# Substitutions in a minibinder against a fimbrial usher protein

The target was the fimbrial outer membrane usher protein of Enterobacteriaceae, possibly a single domain of it.

Target sequence: MVGHENGITLSQPLGDTNVLIKAPGAGGVRIENQTGILTDWRGYAVMPYATVYRYNRIALDTNTMGNSIDVEKNISSVVPTQGALVRANFDTRIGVRALITVTQGGKPVPFGSLVRENSTGITSMVGDDGQVYLSGAPLSGELLVQWGDGANSRCIAHYVLPKQSLQQAVTVISAVCTHPGS

Starting binder: GRFALNSPAALRRFVRAVREVMRAYNERGGDSDRELFRELVRLFRKNGRSRAKARRGARIQVRMQRQ

Computed backbone of the complex, before any changes:
Amino acid sequence: MVGHENGITLSQPLGDTNVLIKAPGAGGVRIENQTGILTDWRGYAVMPYATVYRYNRIALDTNTMGNSIDVEKNISSVVPTQGALVRANFDTRIGVRALITVTQGGKPVPFGSLVRENSTGITSMVGDDGQVYLSGAPLSGELLVQWGDGANSRCIAHYVLPKQSLQQAVTVISAVCTHPGS
Amino acid sequence: GRFALNSPAALRRFVRAVREVMRAYNERGGDSDRELFRELVRLFRKNGRSRAKARRGARIQVRMQRQ
């Protein structure tokens, strides 16, 4: 059992040097190559017996993450000192997963376009047929879609997802993308 | 039919692969648009895109890196 600034985390017996894994909201996630280590319901775990003065690779098994959890980088590296409890921090996002078909003037937006959700800064890319996958997104938002430098090579799409999207693996919707200021 | 991008899981993996190509390119200094273009075309072709679509998409991604 480990006390830390964010509460108490149950653990295997501690070693001399340990890593506190912090993945807020990512409960029940397995740590790669670590048998029997799962994050608790708040997303915290302790990895005992870290190698001091050495690069320790800590990786979340994203296949065990829940539907509403996203992480930008699932690998963190730490170099602990002897007797330390060092932190491996993961930037998690809690939100919906959505597949949004984006069209402009009845046509799919171009494959390969850059997509940015305005409020969160989450980025994505346009796949086939105008399809955009968002993870960790809010229930409603604004997508900036860009495929060039000029004003005619961008558009804005507003989207709204049903509240039940929070309980679904993925919500599928469509959104119309319009030229800013047209 | 169409390979790789007919499900949310496949599209998620595809987007992450593109991000990784971009990250690796930027870590090497980000100094050859031609190299990035080739890597992206290779990625898009591996994911079942036609040569023409792969090249168009890669061109967009390279252009957007310059902002």

All structures and binding effects described here were computed rather than measured, so they remain predictions, however plausible.

Step 1. I60M, in the binder's third helix, was predicted to weaken binding greatly. Ile60 had rested against the target's Gly112 and Trp147, whereas the methionine variant could not be placed reliably on the target. A compact, branched side chain may suit this spot better than a long, flexible one. The starting design remained the running best.

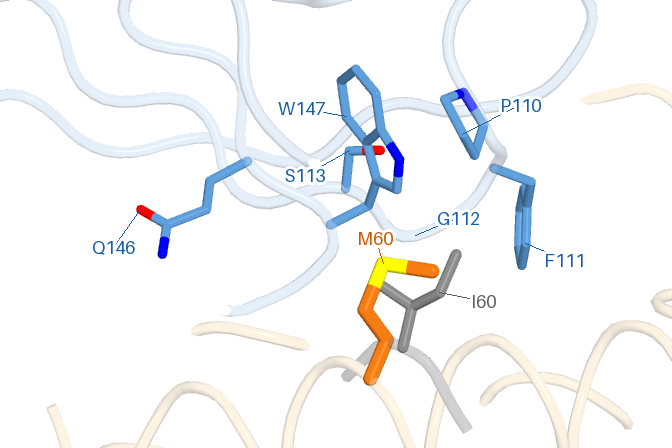
Close-up of I60M near the target's Gly112 and Trp147, with the old side chain gray, the new one orange and target residues blue. Here and below, any dashes link polar atoms that lie close in one sampled model; only those that persist from model to model count as bonds in the text.

Step 2. Together, P8D, F44V and K53H sharply weakened predicted binding and were dropped. Binder Pro8 had touched the target's Leu99 and Val170, and Phe44 had covered its Phe111 and Met125. Binder Lys53 had lain against target Phe111 while forming a salt bridge with Asp128. No dependable binding arrangement emerged, and any of the substitutions could have been responsible.

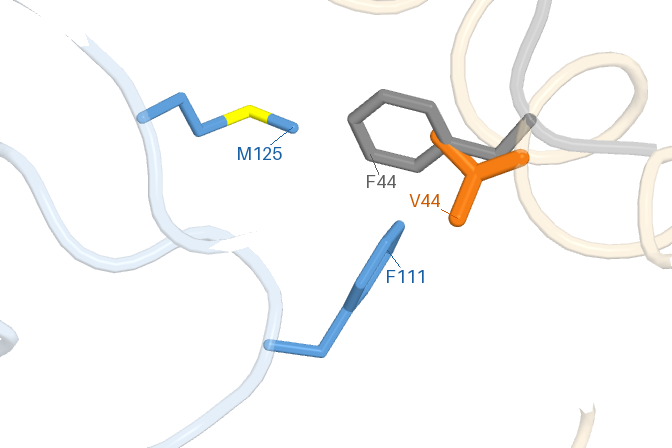
F44V beside the target's Phe111 and Met125, with the variant laid onto the earlier design's pose.

Step 3. R12A, in the first helix, left predicted binding about the same and was not kept. Arg12 had hydrogen-bonded to the target's Tyr133 but also sat near its similarly charged Arg97. Alanine still touched Tyr133, and binder Gln67 gained a hydrogen bond to target Asp149. Relief from repulsion may have helped offset the lost bond.

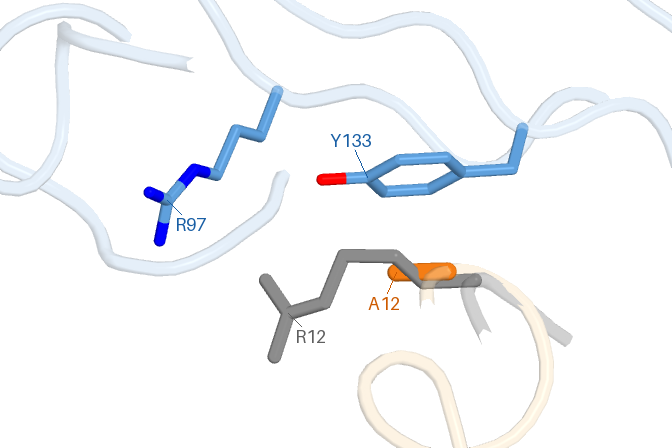
R12A with the target's Arg97 and Tyr133.

Step 4. The combination of R2K, R23Y and F44K was predicted to weaken binding severely, and the starting design stayed. Binder Arg2 had made no lasting contact, while Arg23 had lain against the target's like-charged Lys73. The variant's position on the target was uncertain. Replacing Phe44 with a charge beside the target's nonpolar Phe111 and Met125 was a plausible cause, though it was not tested alone.

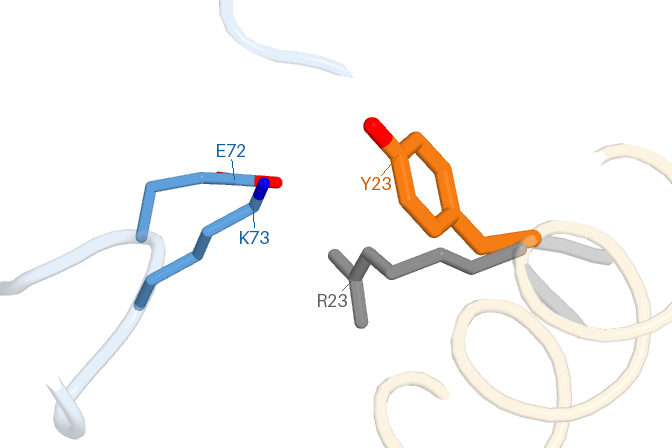
R23Y near the target's Glu72 and Lys73, with the variant laid onto the earlier design's pose.

Step 5. L11M, in the first helix, was predicted to strengthen binding greatly and became the running best. Leucine had contacted the target's Gln131, Val132 and Tyr133, whereas methionine kept Tyr133 and reached Leu99 and Gly127. Its flexible, nonpolar chain may have fitted this patch more closely. Binder Arg23 also no longer sat close to the charge of target Lys73.

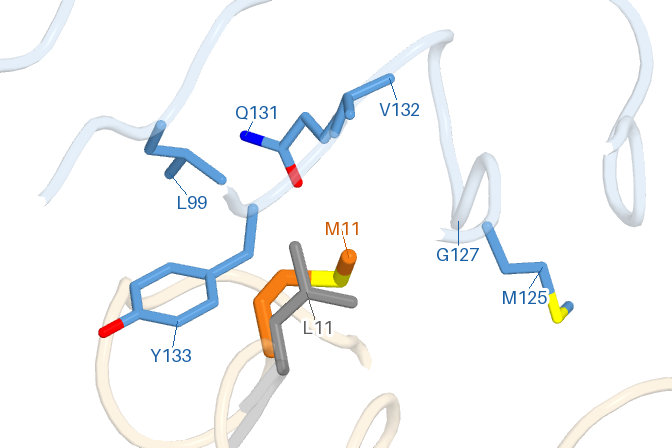
L11M among the target's Leu99, Gly127, Gln131, Val132 and Tyr133.

Step 6. With R12T, R19K and Q67E, predicted binding weakened, so the set was discarded. In the running best, binder Arg12 formed a salt bridge with target Asp70, which threonine lost. Binder Lys19 preserved arginine's hydrogen bond to the target's Thr123 backbone and added a salt bridge with Glu72. At the binder's end, Glu67 replaced a hydrogen bond to target Asp149 with a like-charge approach. The losses apparently outweighed the gain.

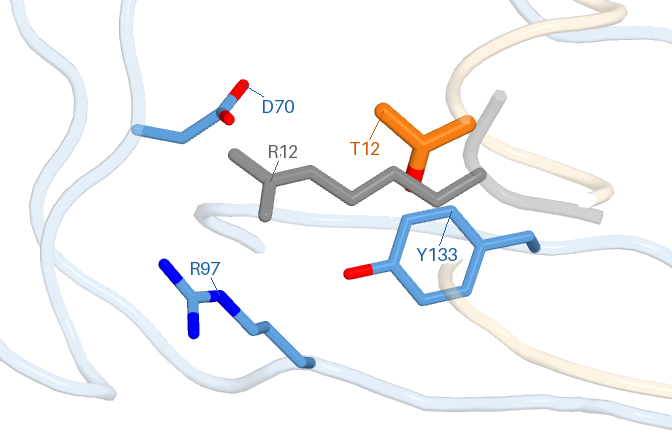
R12T with the target's Asp70, Arg97 and Tyr133.

Step 7. P8G, I60R and R63H brought a large predicted weakening and were not retained. Glycine only grazed the target's Leu99 and Val170, where proline had been seated. Binder Arg60 hydrogen-bonded to the target's Phe111 backbone but gave up Trp147, and His63 moved from target Gly148 to a hydrogen bond with Asp149. Binder Arg19 also neared the like-charged target Arg93. The new polar bonds seemed a poor exchange for nonpolar contact.

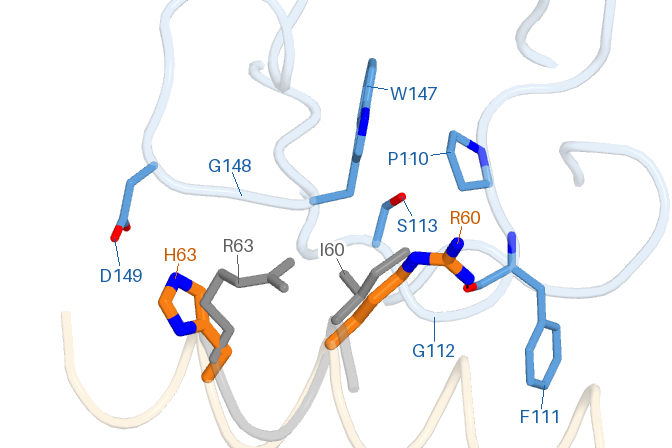
I60R and R63H near the target's Pro110, Phe111, Gly112, Trp147, Gly148 and Asp149.

Step 8. M64L, in the third helix, made little difference to predicted binding, and methionine stayed. Both side chains met the target's Leu114, Gln146, Trp147 and Gly148, although binder Arg63 lost touch with Gly148 in the variant. This patch appeared to accept either medium-sized nonpolar residue.

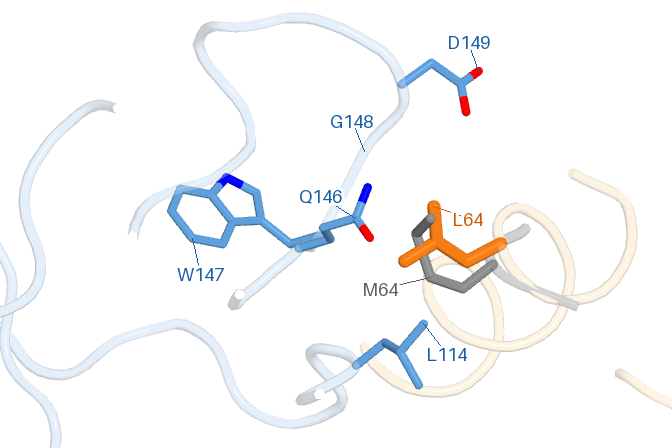
M64L beside the target's Leu114, Gln146, Trp147 and Gly148.

Step 9. R16A, V18A and R19L, all in the first helix, were predicted to weaken binding greatly and were set aside. Binder position 16 had no stable contact before or after. Ala18 still reached the target's Met125, though with a smaller side chain than valine. Leucine could not reproduce Arg19's hydrogen bond to the target's Thr123 backbone, which may have accounted for part of the loss.

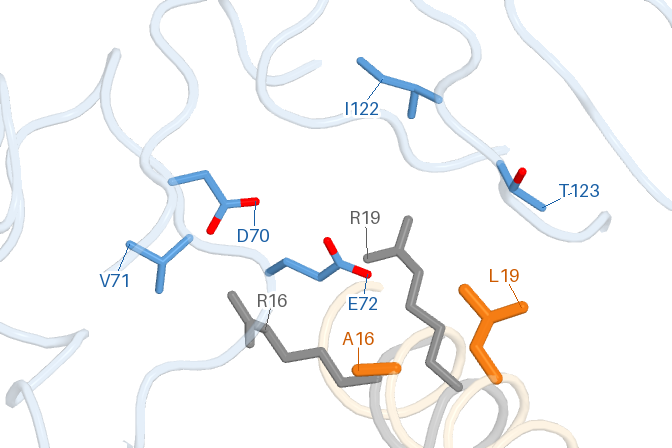
R19L and R16A near the target's Asp70, Glu72 and Thr123.

Step 10. After M11H, predicted binding was far weaker, so Met11 remained. Histidine touched the target's Leu99 and Tyr133 but no longer reached Gly127. A rigid, polar ring probably suited this largely nonpolar site less well than either methionine or leucine.

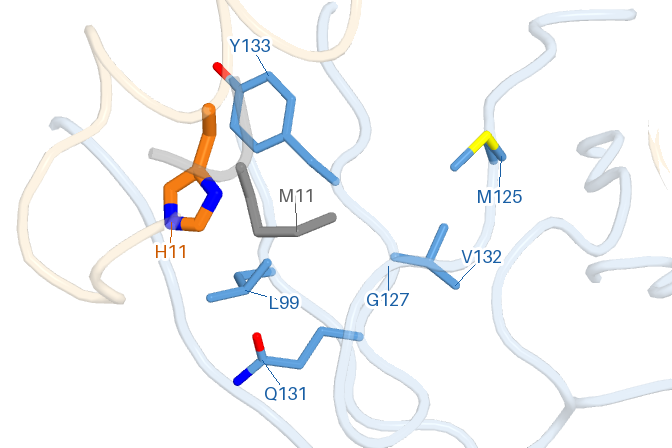
M11H with the target's Leu99, Gly127 and Tyr133.

Step 11. R12Q, F44M and Q61S markedly weakened predicted binding and were dropped. They removed the binder arginine paired with target Asp70, the aromatic ring against target Phe111 and Met125, and the glutamine bonded to the target's Gly112 backbone. The variant had no trustworthy placement, and the individual effects could not be separated.

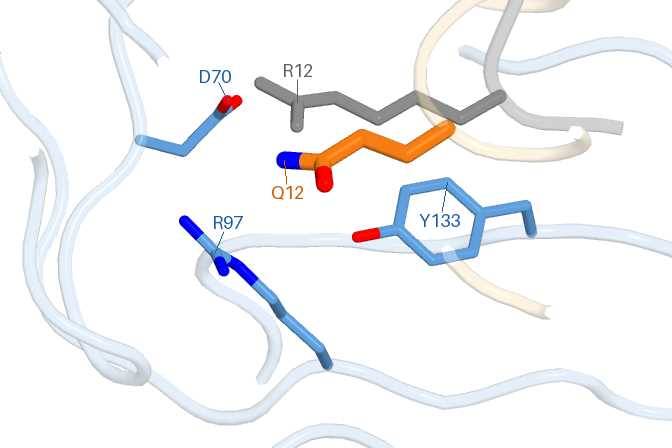
R12Q near the target's Asp70, Arg97 and Tyr133.

Step 12. M11L, N47L and R56E were predicted to strengthen binding, and all were carried into the new running best. The restored Leu11 returned to the target's Gln131, Val132 and Tyr133. Binder position 47, in the second helix, stayed out of contact, and Glu56, in the third, only brushed target Pro110 where arginine had made no lasting contact. Meanwhile, the binder's loop residue Leu5 settled against target Phe111 and Gly127 and formed a backbone hydrogen bond with Asp128. This may have outweighed contacts lost by binder Pro8, Phe44 and Arg49. Since leucine had trailed methionine in step 5, the other substitutions probably contributed, though their own contacts did not explain how.

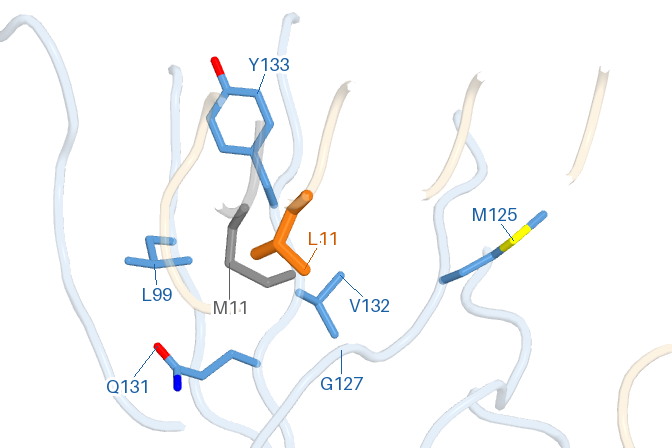
M11L among the target's Leu99, Gly127, Gln131, Val132 and Tyr133.

Step 13. P8L was predicted to weaken binding substantially, and proline was retained. Leucine touched the same target residues, Tyr133 and Val170, but binder Leu5 lost its hold on target Phe111, Gly127 and Asp128. Added contacts from binder Arg49 and Ile60 did not compensate. Proline's rigid ring, early in the first helix, may have helped position the preceding loop.

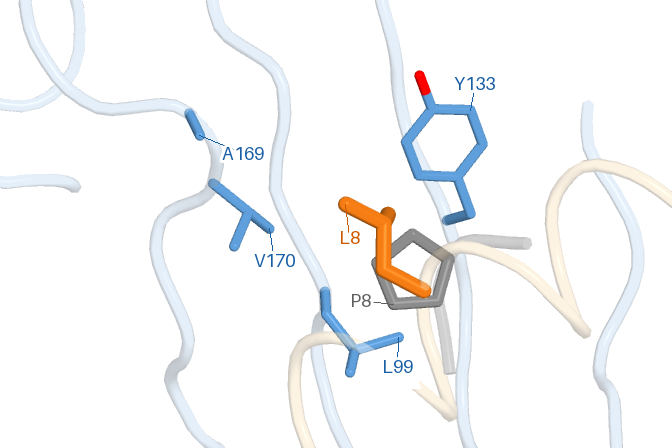
P8L beside the target's Tyr133 and Val170.

Step 14. A large predicted weakening followed L5Y, L11M and I60L, leaving the running best unchanged. Binder Met11 reached the target's Leu99 and Gly127 again, and Leu60 added target Gly112 while keeping Trp147. Tyr5, however, lost the contacts leucine had made, and binder Val15 slipped away from target Met125. Because L11M had been favorable alone in step 5, the displaced loop was a likelier explanation, although the background differed.

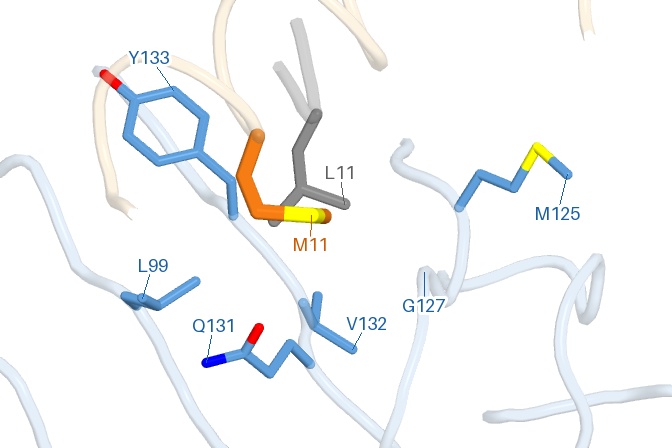
L11M with the target's Leu99, Gly127, Gln131 and Tyr133.

Step 15. S7T, R12A and Q61M had no clear effect on predicted binding and were not adopted. Binder position 7 stayed away from the target, and Ala12 sat against target Tyr133, which arginine had only skimmed. Methionine traded Gln61's hydrogen bond to the target's Gly112 backbone for nonpolar contact with Gly112 and Met125, perhaps a roughly even exchange.

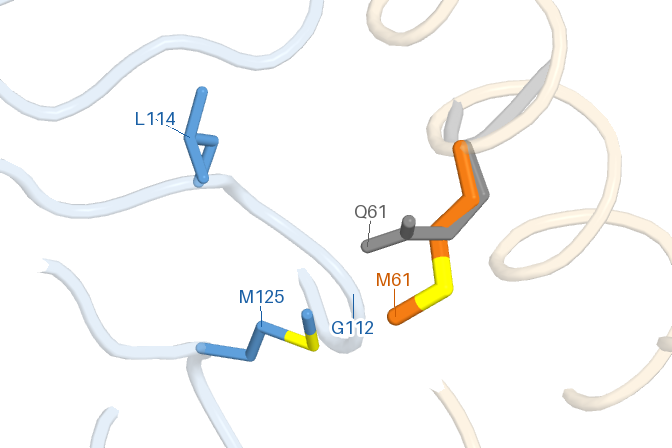
Q61M near the target's Gly112, Leu114 and Met125.

Step 16. For L5F, R12L and K53I, the prediction was much weaker binding, and they were discarded. Binder Leu5 and Lys53 had both leaned on the target's Phe111, while Arg12 had been marginal. No reliable complex was obtained. As in step 14, an aromatic ring at binder position 5 may have been too bulky, but neither step isolated it.

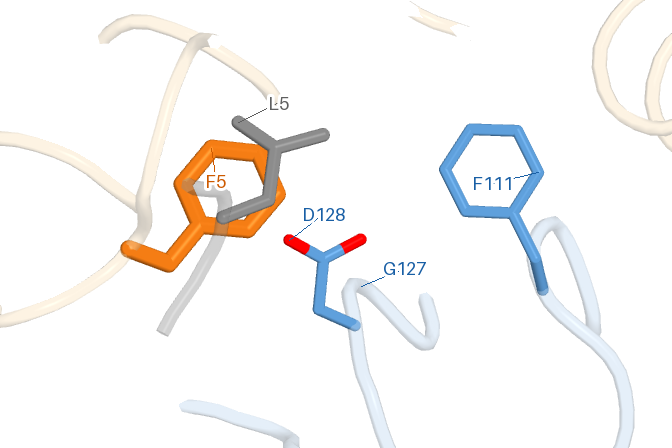
L5F beside the target's Phe111, Gly127 and Asp128, with the variant laid onto the earlier design's pose.

Step 17. Y25H, in the first helix, left predicted binding essentially unchanged and was not kept. Neither tyrosine nor histidine made lasting contact with the target, consistent with a position outside the interface.

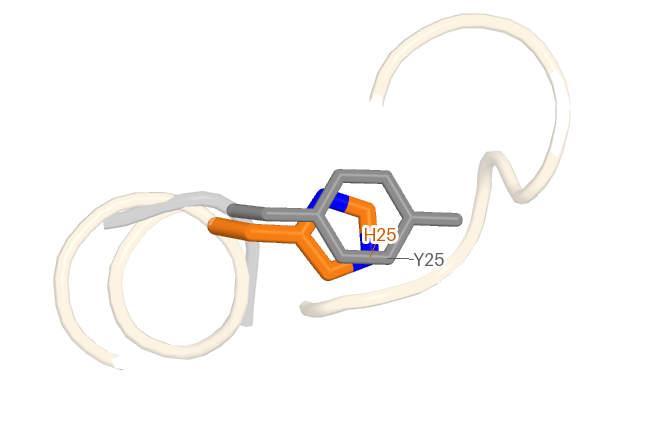
Y25H, with no target residue close enough to be drawn.

The best design overall came from step 12. It differed from the start only by N47L and R56E, yet was predicted to bind far more strongly, with a confidently modelled interface.

Final binder: GRFALNSPAALRRFVRAVREVMRAYNERGGDSDRELFRELVRLFRKLGRSRAKAREGARIQVRMQRQ

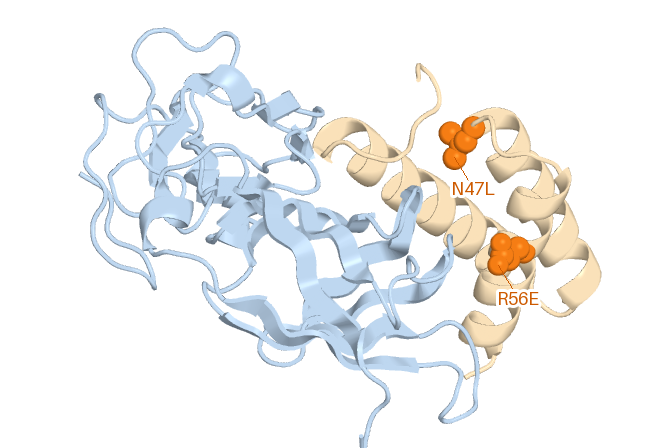
The whole final complex, with the target pale blue, the binder pale orange and side chains that differ from the start as orange spheres.

For this target, the predictions favored nonpolar coverage of Phe111 and Met125, supplied by binder Leu5, Phe14, Val15, Val18 and Phe44. Near target Tyr133, they favored proline at binder position 8 and leucine or methionine at 11. Around target Trp147, they favored isoleucine at binder position 60 and methionine or leucine at 64. Polar contacts completed the modelled interface: the binder's Leu5 backbone and Arg49 with target Asp128, binder Arg19 with target Thr123, and binder Gln67 with target Asp149. Binder positions 12, 25 and 61 appeared more tolerant.

The clearest substitutions to avoid were leucine at binder position 8, histidine at 11 and methionine at 60, each predicted to be very damaging alone. Replacing binder Leu5 with an aromatic residue, replacing Phe44, or placing an acid beside target Asp149 also accompanied weaker predicted binding, but only in combination with other substitutions.